# A nanobody interface on the helices of Nostoc FliS

The most distinctive residue of this site is an arginine, a positive charge set among the largely hydrophobic side chains of the target's helices. The target is the flagellar protein FliS from Nostoc, and the binder is a nanobody. In flagellated bacteria, FliS is known as the chaperone of flagellin. Every structure and every binding outcome described here comes from computational prediction, not from experiment.

The target chain reads: MNDFTQTFLLRQEAQANLDNLVSNLQTIQTLLQEGQSPTIENIIKESIYLIEKIMPNLAFDNALKLTYLVRFLVNCLLDLETISSDTDKINQTIQEITIWHDTVITIFQSN

The starting nanobody reads: QVQLVESGGGLVQSGDSLRLSCTASGRTSRFLLMGWYRQAPGKRRELVADIFSNGSAVYADSVKGRFTISRDNTKDTVYLQMNSLKPEDTAVYYCNAIDSGTYRDYWGKGTQVTVSS

The two are predicted to dock like this:
């Protein structure tokens, strides 16, 4: 397999992982509205894993943005019980996830 | 609990190099993310470099090409090689780590780096 073919396949894998990350962020928003804590935890952890897999294939500026997304997701995970019990915090968290969702889509389009 | 211990700071001249290290001690497992932050007097703490367990690293624009982060997962240690130091690199440098099992965020007490003209 030549370098061109291997590079193309690695880019396709990274874009699939980005698409899965976008889908997971939308799912977290939906589950926060429904209040299901154990499922939300698993989706957050999966999202952190997807970012780790995506990271080697990104330009520095985009990799830096996803590092901040990891820290946001970690904070959500640690505070999830508090967030899930407060309607204002749920709405605030959903708004922040919307911003991150749009950011990830922009990375998708620029790669 | 986890304790992060930084070392390698000091007073150097512009153009010099320093190598910081940070070792996690206590009951530890694996770290998702380890990194370095810095805080200059009167400024907010800012990211310098982060590194994932798989070796993927990111840097602030102000240190790209001069600083290199690396980690040794077998020793739970992260390093920051700082080359071509400038007076504006003067700050307290803090080690940070995120536990992969608990996702708890740990901070060291910091090590002073001072770069004179």
């Amino acid at each position: 397999m030549n370098d061109f073919t291997q590079t193309f396949l690695l880019r396709q894998e990274a874009q699939a992982n980005l698409d899965n990350l976008v889908s997971n962020l939308q799912t977290i928003q939906t589950l926060l509205q429904e209040g299901q804590s154990p499922t939300i935890e698993n989706i957050i952890k999966e999202s952190i894993y997807l970012i780790e897999k995506i990271m080697p294939n990104l330009a520095f500026d985009n990799a830096l943005k996803l590092t901040y997304l990891v820290r946001f997701l970690v904070n959500c995970l640690l505070d999830l019980e508090t967030i899930s019990s407060d309607t204002d915090k749920i709405n605030q968290t959903i708004q922040e996830i919307t911003i991150w969702h749009d950011t990830v889509i922009t990375i998708f389009q620029s790669n | 609990q986890v304790q992060l211990v930084e070392s390698g700071g000091g007073l150097v001249q512009s153009g010099d190099s320093l190598r910081l290290s940070c070792t996690a001690s206590g009951r530890t497992s694996r770290f998702l993310l380890m990194g370095w932050y810095r805080q200059a007097p009167g400024k907010r703490r800012e990211l310098v470099a982060d590194i994932f367990s798989n070796g993927s690293a990111v840097y602030a624009d102000s240190v790209k090409g001069r600083f290199t982060i690396s980690r040794d997962n077998t020793k739970d240690t992260v390093y920051l090689q700082m080359n071509s130091l400038k007076p504006e690199d003067t700050a307290v440098y803090y080690c940070n780590a995120i536990d992969s099992g608990t996702y708890r965020d740990y901070w060291g007490k910091g090590t002073q780096v001072t770069v004179s003209s």

## The site and the starting contacts

The arginine is target Arg71. In the starting model, three binder residues address it: Asp50 in CDR2 forms a salt bridge, while Tyr37 in the framework and Asn96 in CDR3 each form a hydrogen bond. Around this charged center the contacts are mostly hydrophobic. Binder Phe52 and Val58, both in CDR2, cover target residues that include Met55, Ala63, Leu64, Thr67 and Val70. Leu32 in CDR1 and Tyr103 in CDR3 meet target Ile48, and Tyr103 also reaches Val74 and Leu77. At one edge sits target Glu52, a negative charge that accepts hydrogen bonds from binder Ser53 and Asn54.

Each mutant below is built on the best design available at that point, called the running best, and is compared with it.

## CDR3 opposite target Arg71

The first mutant carries Asn96Glu. Asn96 is the CDR3 residue that hydrogen-bonds to target Arg71, so the replacement puts an acid where there was a neutral amide. The change is predicted to improve binding, and Glu96 is carried forward in the new running best. In the model, Glu96 forms a salt bridge with Arg71. Nearby, Asp50 gains a hydrogen bond to target Thr67, and Tyr103 now touches target Leu78. The likely reason is charge: a negative side chain complements the arginine better than a neutral one.

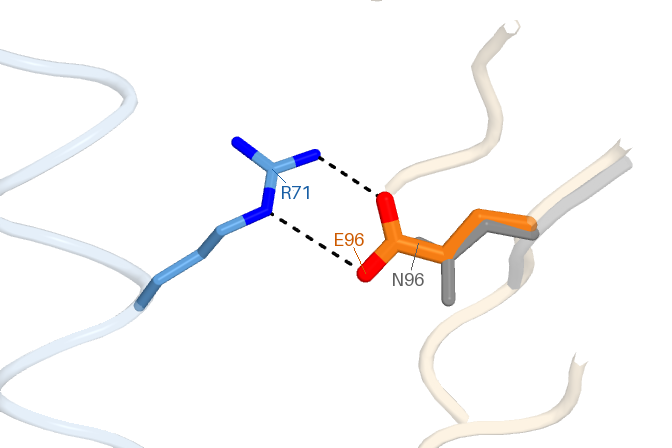
Asn96Glu in close-up, with the old side chain in gray, the new one in orange and target Arg71 in blue. Here and below, any dashes link polar atoms that lie close in one sampled model; a bond that most other predictions lack is treated as absent in the text.

## CDR1, CDR2 and CDR3 around target Glu52, Ile48 and Arg71

Asn54Thr alters the CDR2 loop. The side chain of Asn54 hydrogen-bonds to the backbone of target Glu52, and threonine is a shorter polar residue with a hydroxyl in place of the amide. Predicted binding is far weaker, and the running best keeps Asn54. Thr54 makes only marginal contact with Glu52. The neighboring loop residues suffer too, as Ser53 loses its hydrogen bond to Glu52 and Ser56 its contact with target Met55. Threonine probably cannot replace the reach and hydrogen bonding of the asparagine amide.

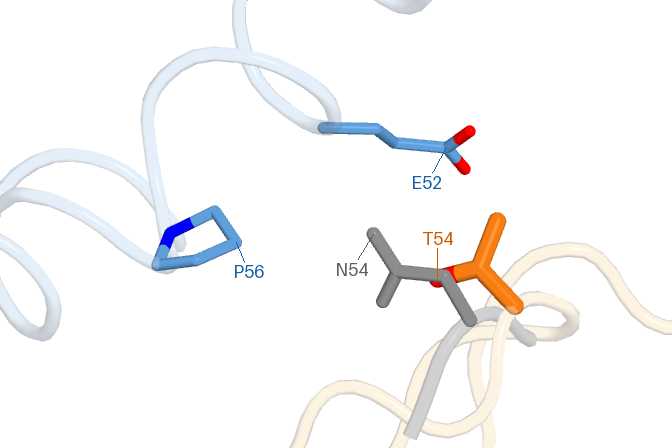
Asn54Thr in close-up, with target Glu52 and Pro56.

In CDR1, Leu32 rests against target Ile48. The next mutant makes the replacement Leu32Ile, which keeps the hydrophobic character and the size but moves the branch point of the side chain. This is predicted to impair binding, though not drastically, and Leu32 stays. Ile32 still touches Ile48, while Tyr103 loses its contact with target Leu78. The contacts give no clear explanation; a preference for leucine's shape is one possible inference.

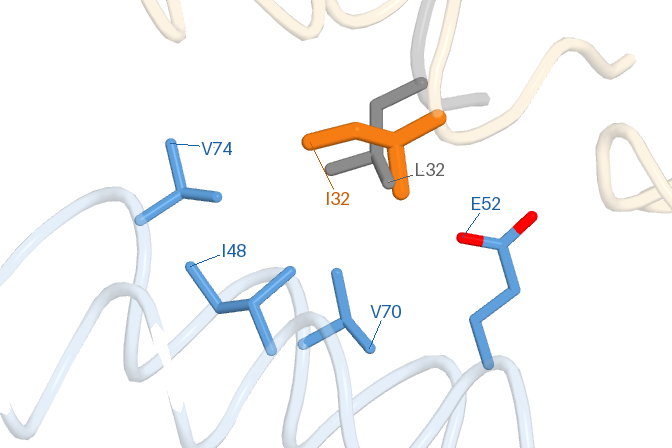
Leu32Ile in close-up, with target Ile48, Glu52, Val70 and Val74.

Attention returns to CDR3 with Glu96Trp. Glu96 holds the salt bridge to target Arg71, and tryptophan offers a large aromatic ring without a charge. Predicted affinity is far lower, so the running best is unchanged. The model no longer places the nanobody confidently on the site, which leaves no reliable new contacts to describe. The sheer bulk of tryptophan is a plausible cause.

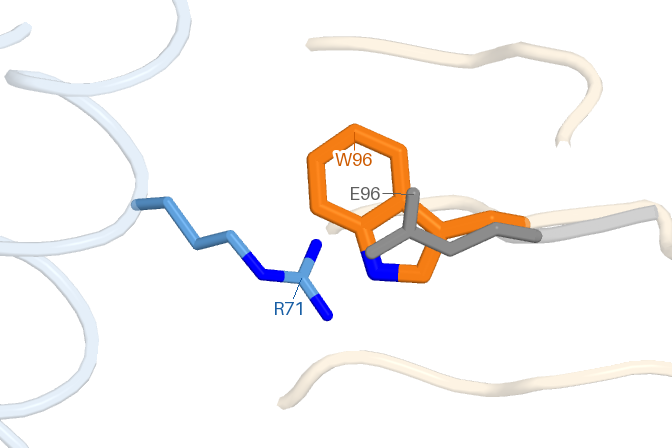
Glu96Trp in close-up, with target Arg71.

Another CDR1 mutant carries Leu32Met, exchanging the branched side chain that touches target Ile48 for a longer, unbranched one. The prediction is again for weaker binding, by a plain margin, and Leu32 is retained. Met32 keeps the contact with Ile48, so the listed contacts do not account for the loss.

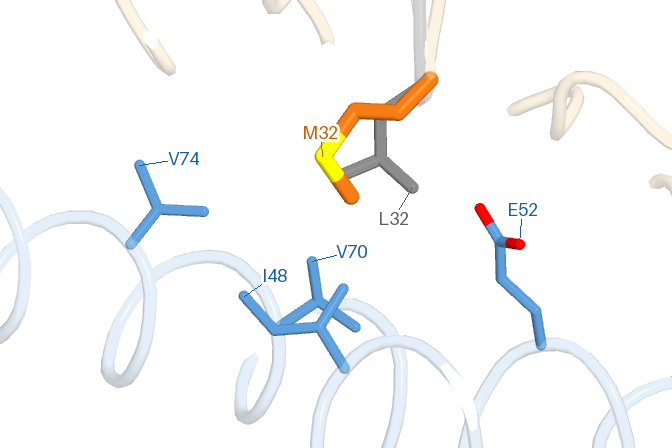
Leu32Met in close-up, with target Ile48, Glu52, Val70 and Val74.

Three replacements come together in the next mutant: Leu32Ile, Phe52Thr and Ser56Met. In the running best, Leu32 touches target Ile48, Phe52 covers target Glu52, Met55, Thr67 and Val70, and Ser56 touches Met55. The combination is predicted to impair binding severely, and none of it is carried forward. Ile32 now lies against Glu52, and Thr52 keeps only a faint contact with Thr67. Met56 spreads over Met55, Phe60, Ala63 and Leu64. Binder Arg30 gains a salt bridge with Glu52 and Leu33 a contact with Val70, but Asn54 loses its hydrogen bond to the backbone of Glu52, and Tyr103 its contact with Leu78. Loss of the aromatic ring at position 52 may well contribute, although the mutant cannot separate the three effects.

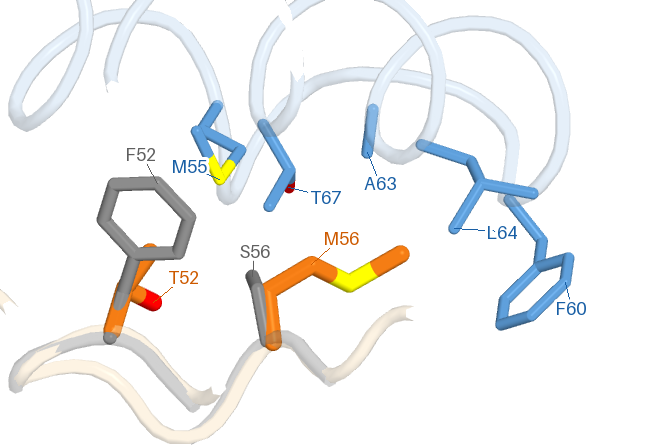
Ser56Met and Phe52Thr in close-up, the old binder laid onto the new pose, with target Met55, Phe60, Ala63, Leu64 and Thr67.

Leu32Asn tests a polar side chain at the CDR1 position that meets target Ile48. Predicted binding is much weaker, and leucine remains in the running best. No dependable placement of the nanobody emerges, so new contacts cannot be assigned. A polar amide is likely a poor partner for the hydrophobic Ile48.

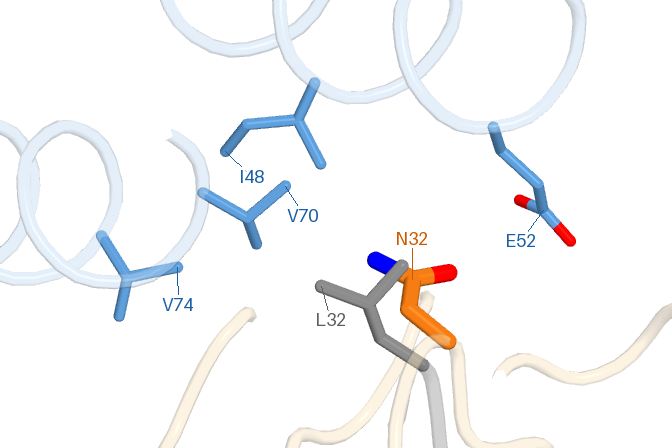
Leu32Asn in close-up, with target Ile48, Glu52, Val70 and Val74.

## CDR2 along target Arg71, Thr67 and Phe60

Asp50 sits in CDR2, where it forms a salt bridge with target Arg71 and a hydrogen bond to target Thr67. The replacement Asp50Gln keeps a polar side chain but removes its negative charge. The mutant has far lower predicted affinity, and Asp50 is kept. The predicted interface is no longer well defined, so nothing certain can be said of Gln50's contacts. The missing charge opposite Arg71 is the likeliest reason.

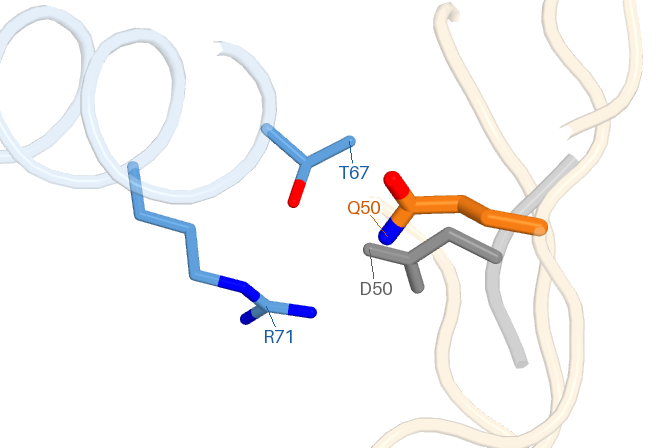
Asp50Gln in close-up, with target Thr67 and Arg71.

Farther along CDR2, Tyr59 lies against target Phe60. Tyr59Met trades its aromatic ring for a flexible hydrophobic chain. Predicted binding is about the same, and the running best keeps Tyr59. Met59 also touches Phe60, while Tyr103 loses its contact with target Leu78. Either side chain probably supplies enough hydrophobic surface for Phe60.

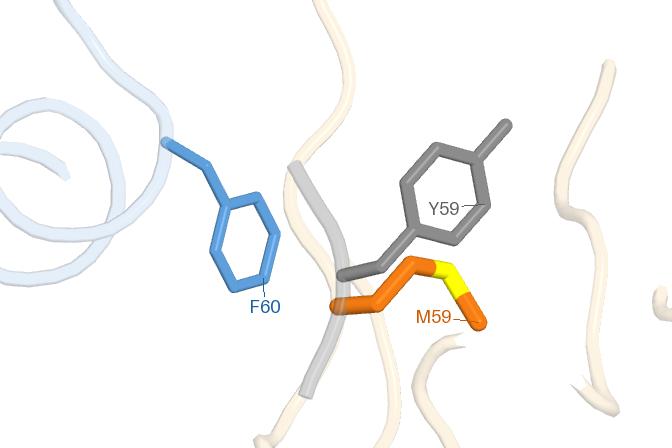
Tyr59Met in close-up, with target Phe60.

Asp50Trp returns to the residue paired with target Arg71 and Thr67, this time with a large aromatic side chain instead of the acid. It is predicted to impair binding greatly, and aspartate again stays. As with glutamine at this position, the model gives no trustworthy arrangement of the interface. Loss of the negative charge would fit both results, and tryptophan's added bulk may make matters worse.

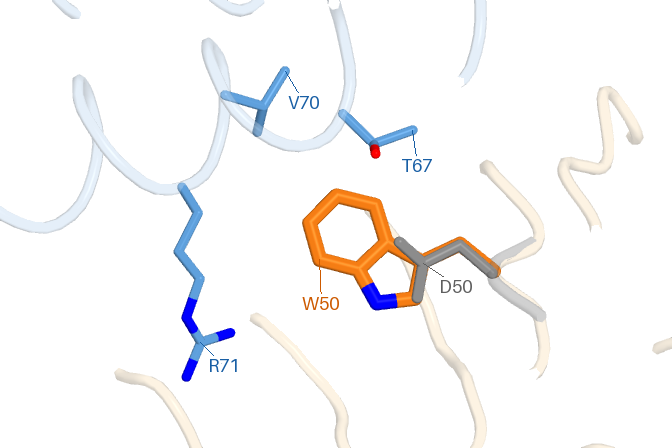
Asp50Trp in close-up, with target Thr67, Val70 and Arg71.

Phe52, in the same loop, touches target Glu52, Met55, Thr67 and Val70. Phe52Tyr retains the aromatic ring and adds a hydroxyl group. Predicted binding is stronger, and the mutant becomes the running best with Tyr52 in place. Tyr52 keeps its contacts with Met55, Thr67 and Val70, gives up the one with Glu52, and gains a hydrogen bond to Thr67. Leu33 now touches target Arg71, whereas Ser53 loses its hydrogen bond to Glu52 and Tyr103 its contact with Leu78. The new hydrogen bond, made without giving up the aromatic surface, is a reasonable explanation.

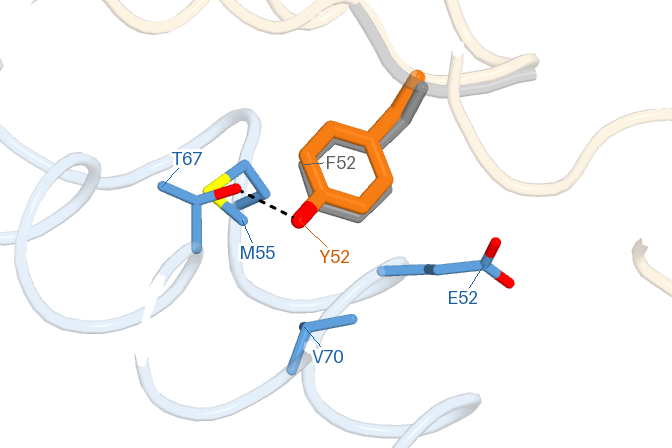
Phe52Tyr in close-up, with target Glu52, Met55, Thr67 and Val70.

The following mutant combines Tyr52Arg, Val58Asp and Asp99Ala. Tyr52 makes the contacts just described, Val58 lies against target Ala63, Leu64 and Thr67, and Asp99 in CDR3 has no steady contact with the target. Predicted affinity falls sharply, and all three original residues are kept. The nanobody has no reliably predicted position, so the new side chains cannot be assigned partners. Charged residues in place of an aromatic and a hydrophobic one probably suit this surface poorly, but the three effects remain entangled.

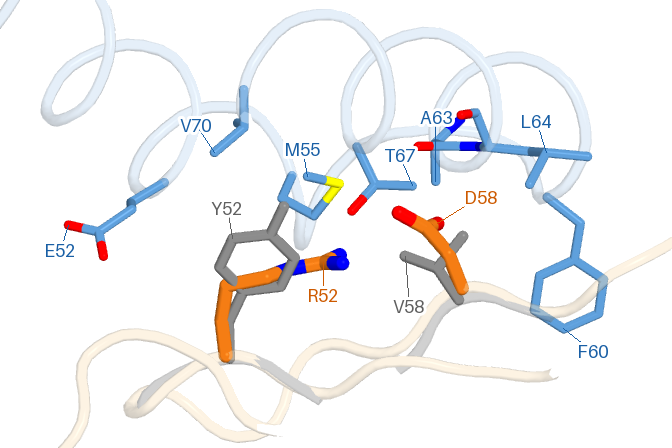
Tyr52Arg and Val58Asp in close-up, the mutant laid onto the earlier pose, with target Glu52, Met55, Phe60, Ala63, Leu64, Thr67 and Val70.

Val58Ile is a gentler replacement, enlarging the side chain that touches target Ala63, Leu64 and Thr67 by one carbon. Even so, predicted binding is weaker, and valine stays. Ile58 keeps all three contacts and adds target Met55, while binder Lys64 loses a salt bridge with target Asp61. The extra bulk may fit less well here, despite the added contact.

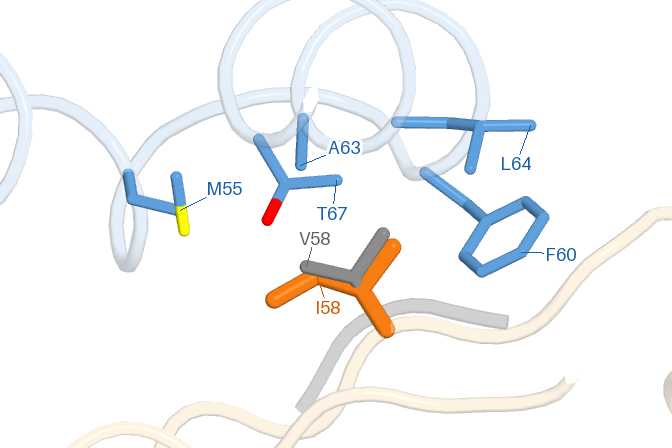
Val58Ile in close-up, with target Met55, Phe60, Ala63, Leu64 and Thr67.

## The outer edge of CDR2 and CDR3

Another triple mutant carries Ser56Thr in CDR2, with Ser100Arg and Asp105Gln in CDR3. Ser56 touches target Met55; Ser100 and Asp105 have no steady contact with the target. Together the replacements are predicted to improve binding, and all three enter the running best. Thr56 touches target Pro56 as well as Met55, Arg100 forms a salt bridge with target Glu52, and Gln105 still has no steady partner. The opposite charges of Arg100 and Glu52 offer a likely reason, but no mutant isolates any of the three.

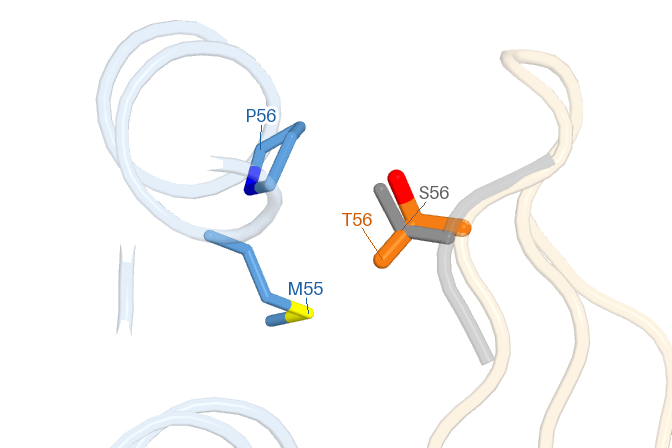
Ser56Thr in close-up, with target Met55 and Pro56.

Glu96Tyr revisits the CDR3 acid that forms a salt bridge with target Arg71, replacing it with an uncharged aromatic residue. The predicted change in affinity is negligible, and Glu96 is retained. Tyr96 lies against Arg71, which also gains contact with binder Leu47 and loses it with Leu33. An aromatic ring can interact favorably with a positive charge, which may make up for the lost salt bridge.

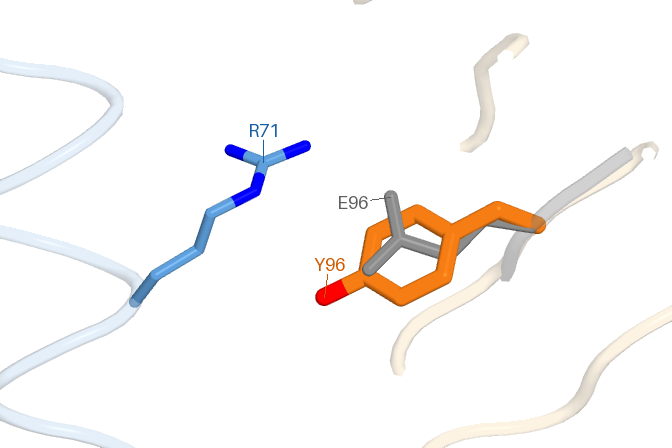
Glu96Tyr in close-up, with target Arg71.

Thr102, also in CDR3, only grazes target Leu78. Thr102Ser removes one methyl group. Predicted binding stays essentially level, and threonine is kept. Ser102 has the same faint contact, in line with a position that contributes little.

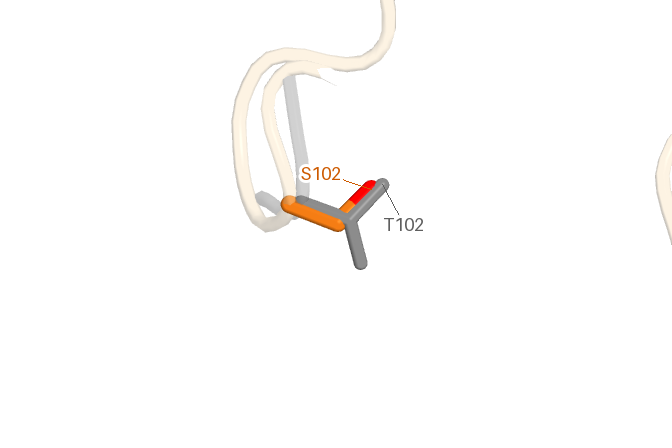
Thr102Ser in close-up, with no target residue near enough to be drawn.

## The assembled interface

The overall best is the running best that carries Asn96Glu, Phe52Tyr, Ser56Thr, Ser100Arg and Asp105Gln. Its predicted binding is far stronger than that of the starting nanobody, and its modelled interface is confident.

The final nanobody reads: QVQLVESGGGLVQSGDSLRLSCTASGRTSRFLLMGWYRQAPGKRRELVADIYSNGTAVYADSVKGRFTISRDNTKDTVYLQMNSLKPEDTAVYYCEAIDRGTYRQYWGKGTQVTVSS

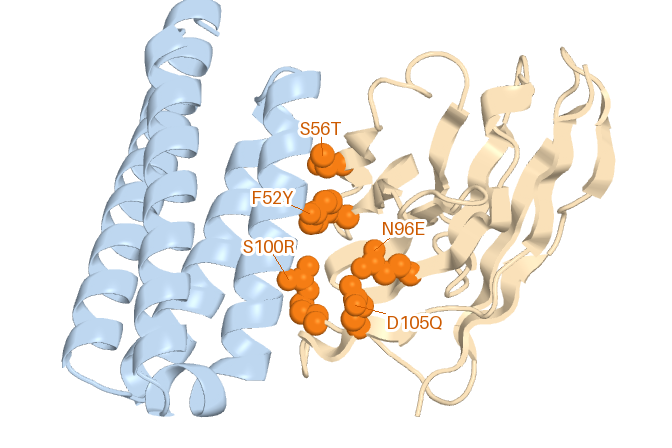
The whole final complex, with the target in pale blue, the binder in pale orange and the side chains that differ from the start as orange spheres.

## What this target wants from a binder

The predictions favor a negative charge opposite target Arg71. Asp50 is the stricter position, since neither glutamine nor tryptophan is tolerated there. At position 96, glutamate is favored over asparagine, tyrosine does about as well, and tryptophan is strongly disfavored.

Around that center, the predictions favor a close hydrophobic fit. Position 52 calls for an aromatic side chain, with tyrosine preferred to phenylalanine because of its likely hydrogen bond to target Thr67. Leucine is best among the residues tried at position 32, and asparagine there is especially poor. Valine is preferred to isoleucine at position 58. Threonine or arginine at 52 and aspartate at 58 appear only in poorly predicted combinations, so they are best treated with caution.

Near target Glu52, Asn54 is worth keeping for its hydrogen bond to the backbone. Arg100 is a promising partner for the glutamate's charge, though its benefit is not separated from those of Thr56 and Gln105. Positions 59 and 102 tolerate the modest replacements tried, and so offer some freedom. What to avoid, above all, is losing the acid at position 50, placing a polar side chain against Ile48, or forcing tryptophan in beside Arg71.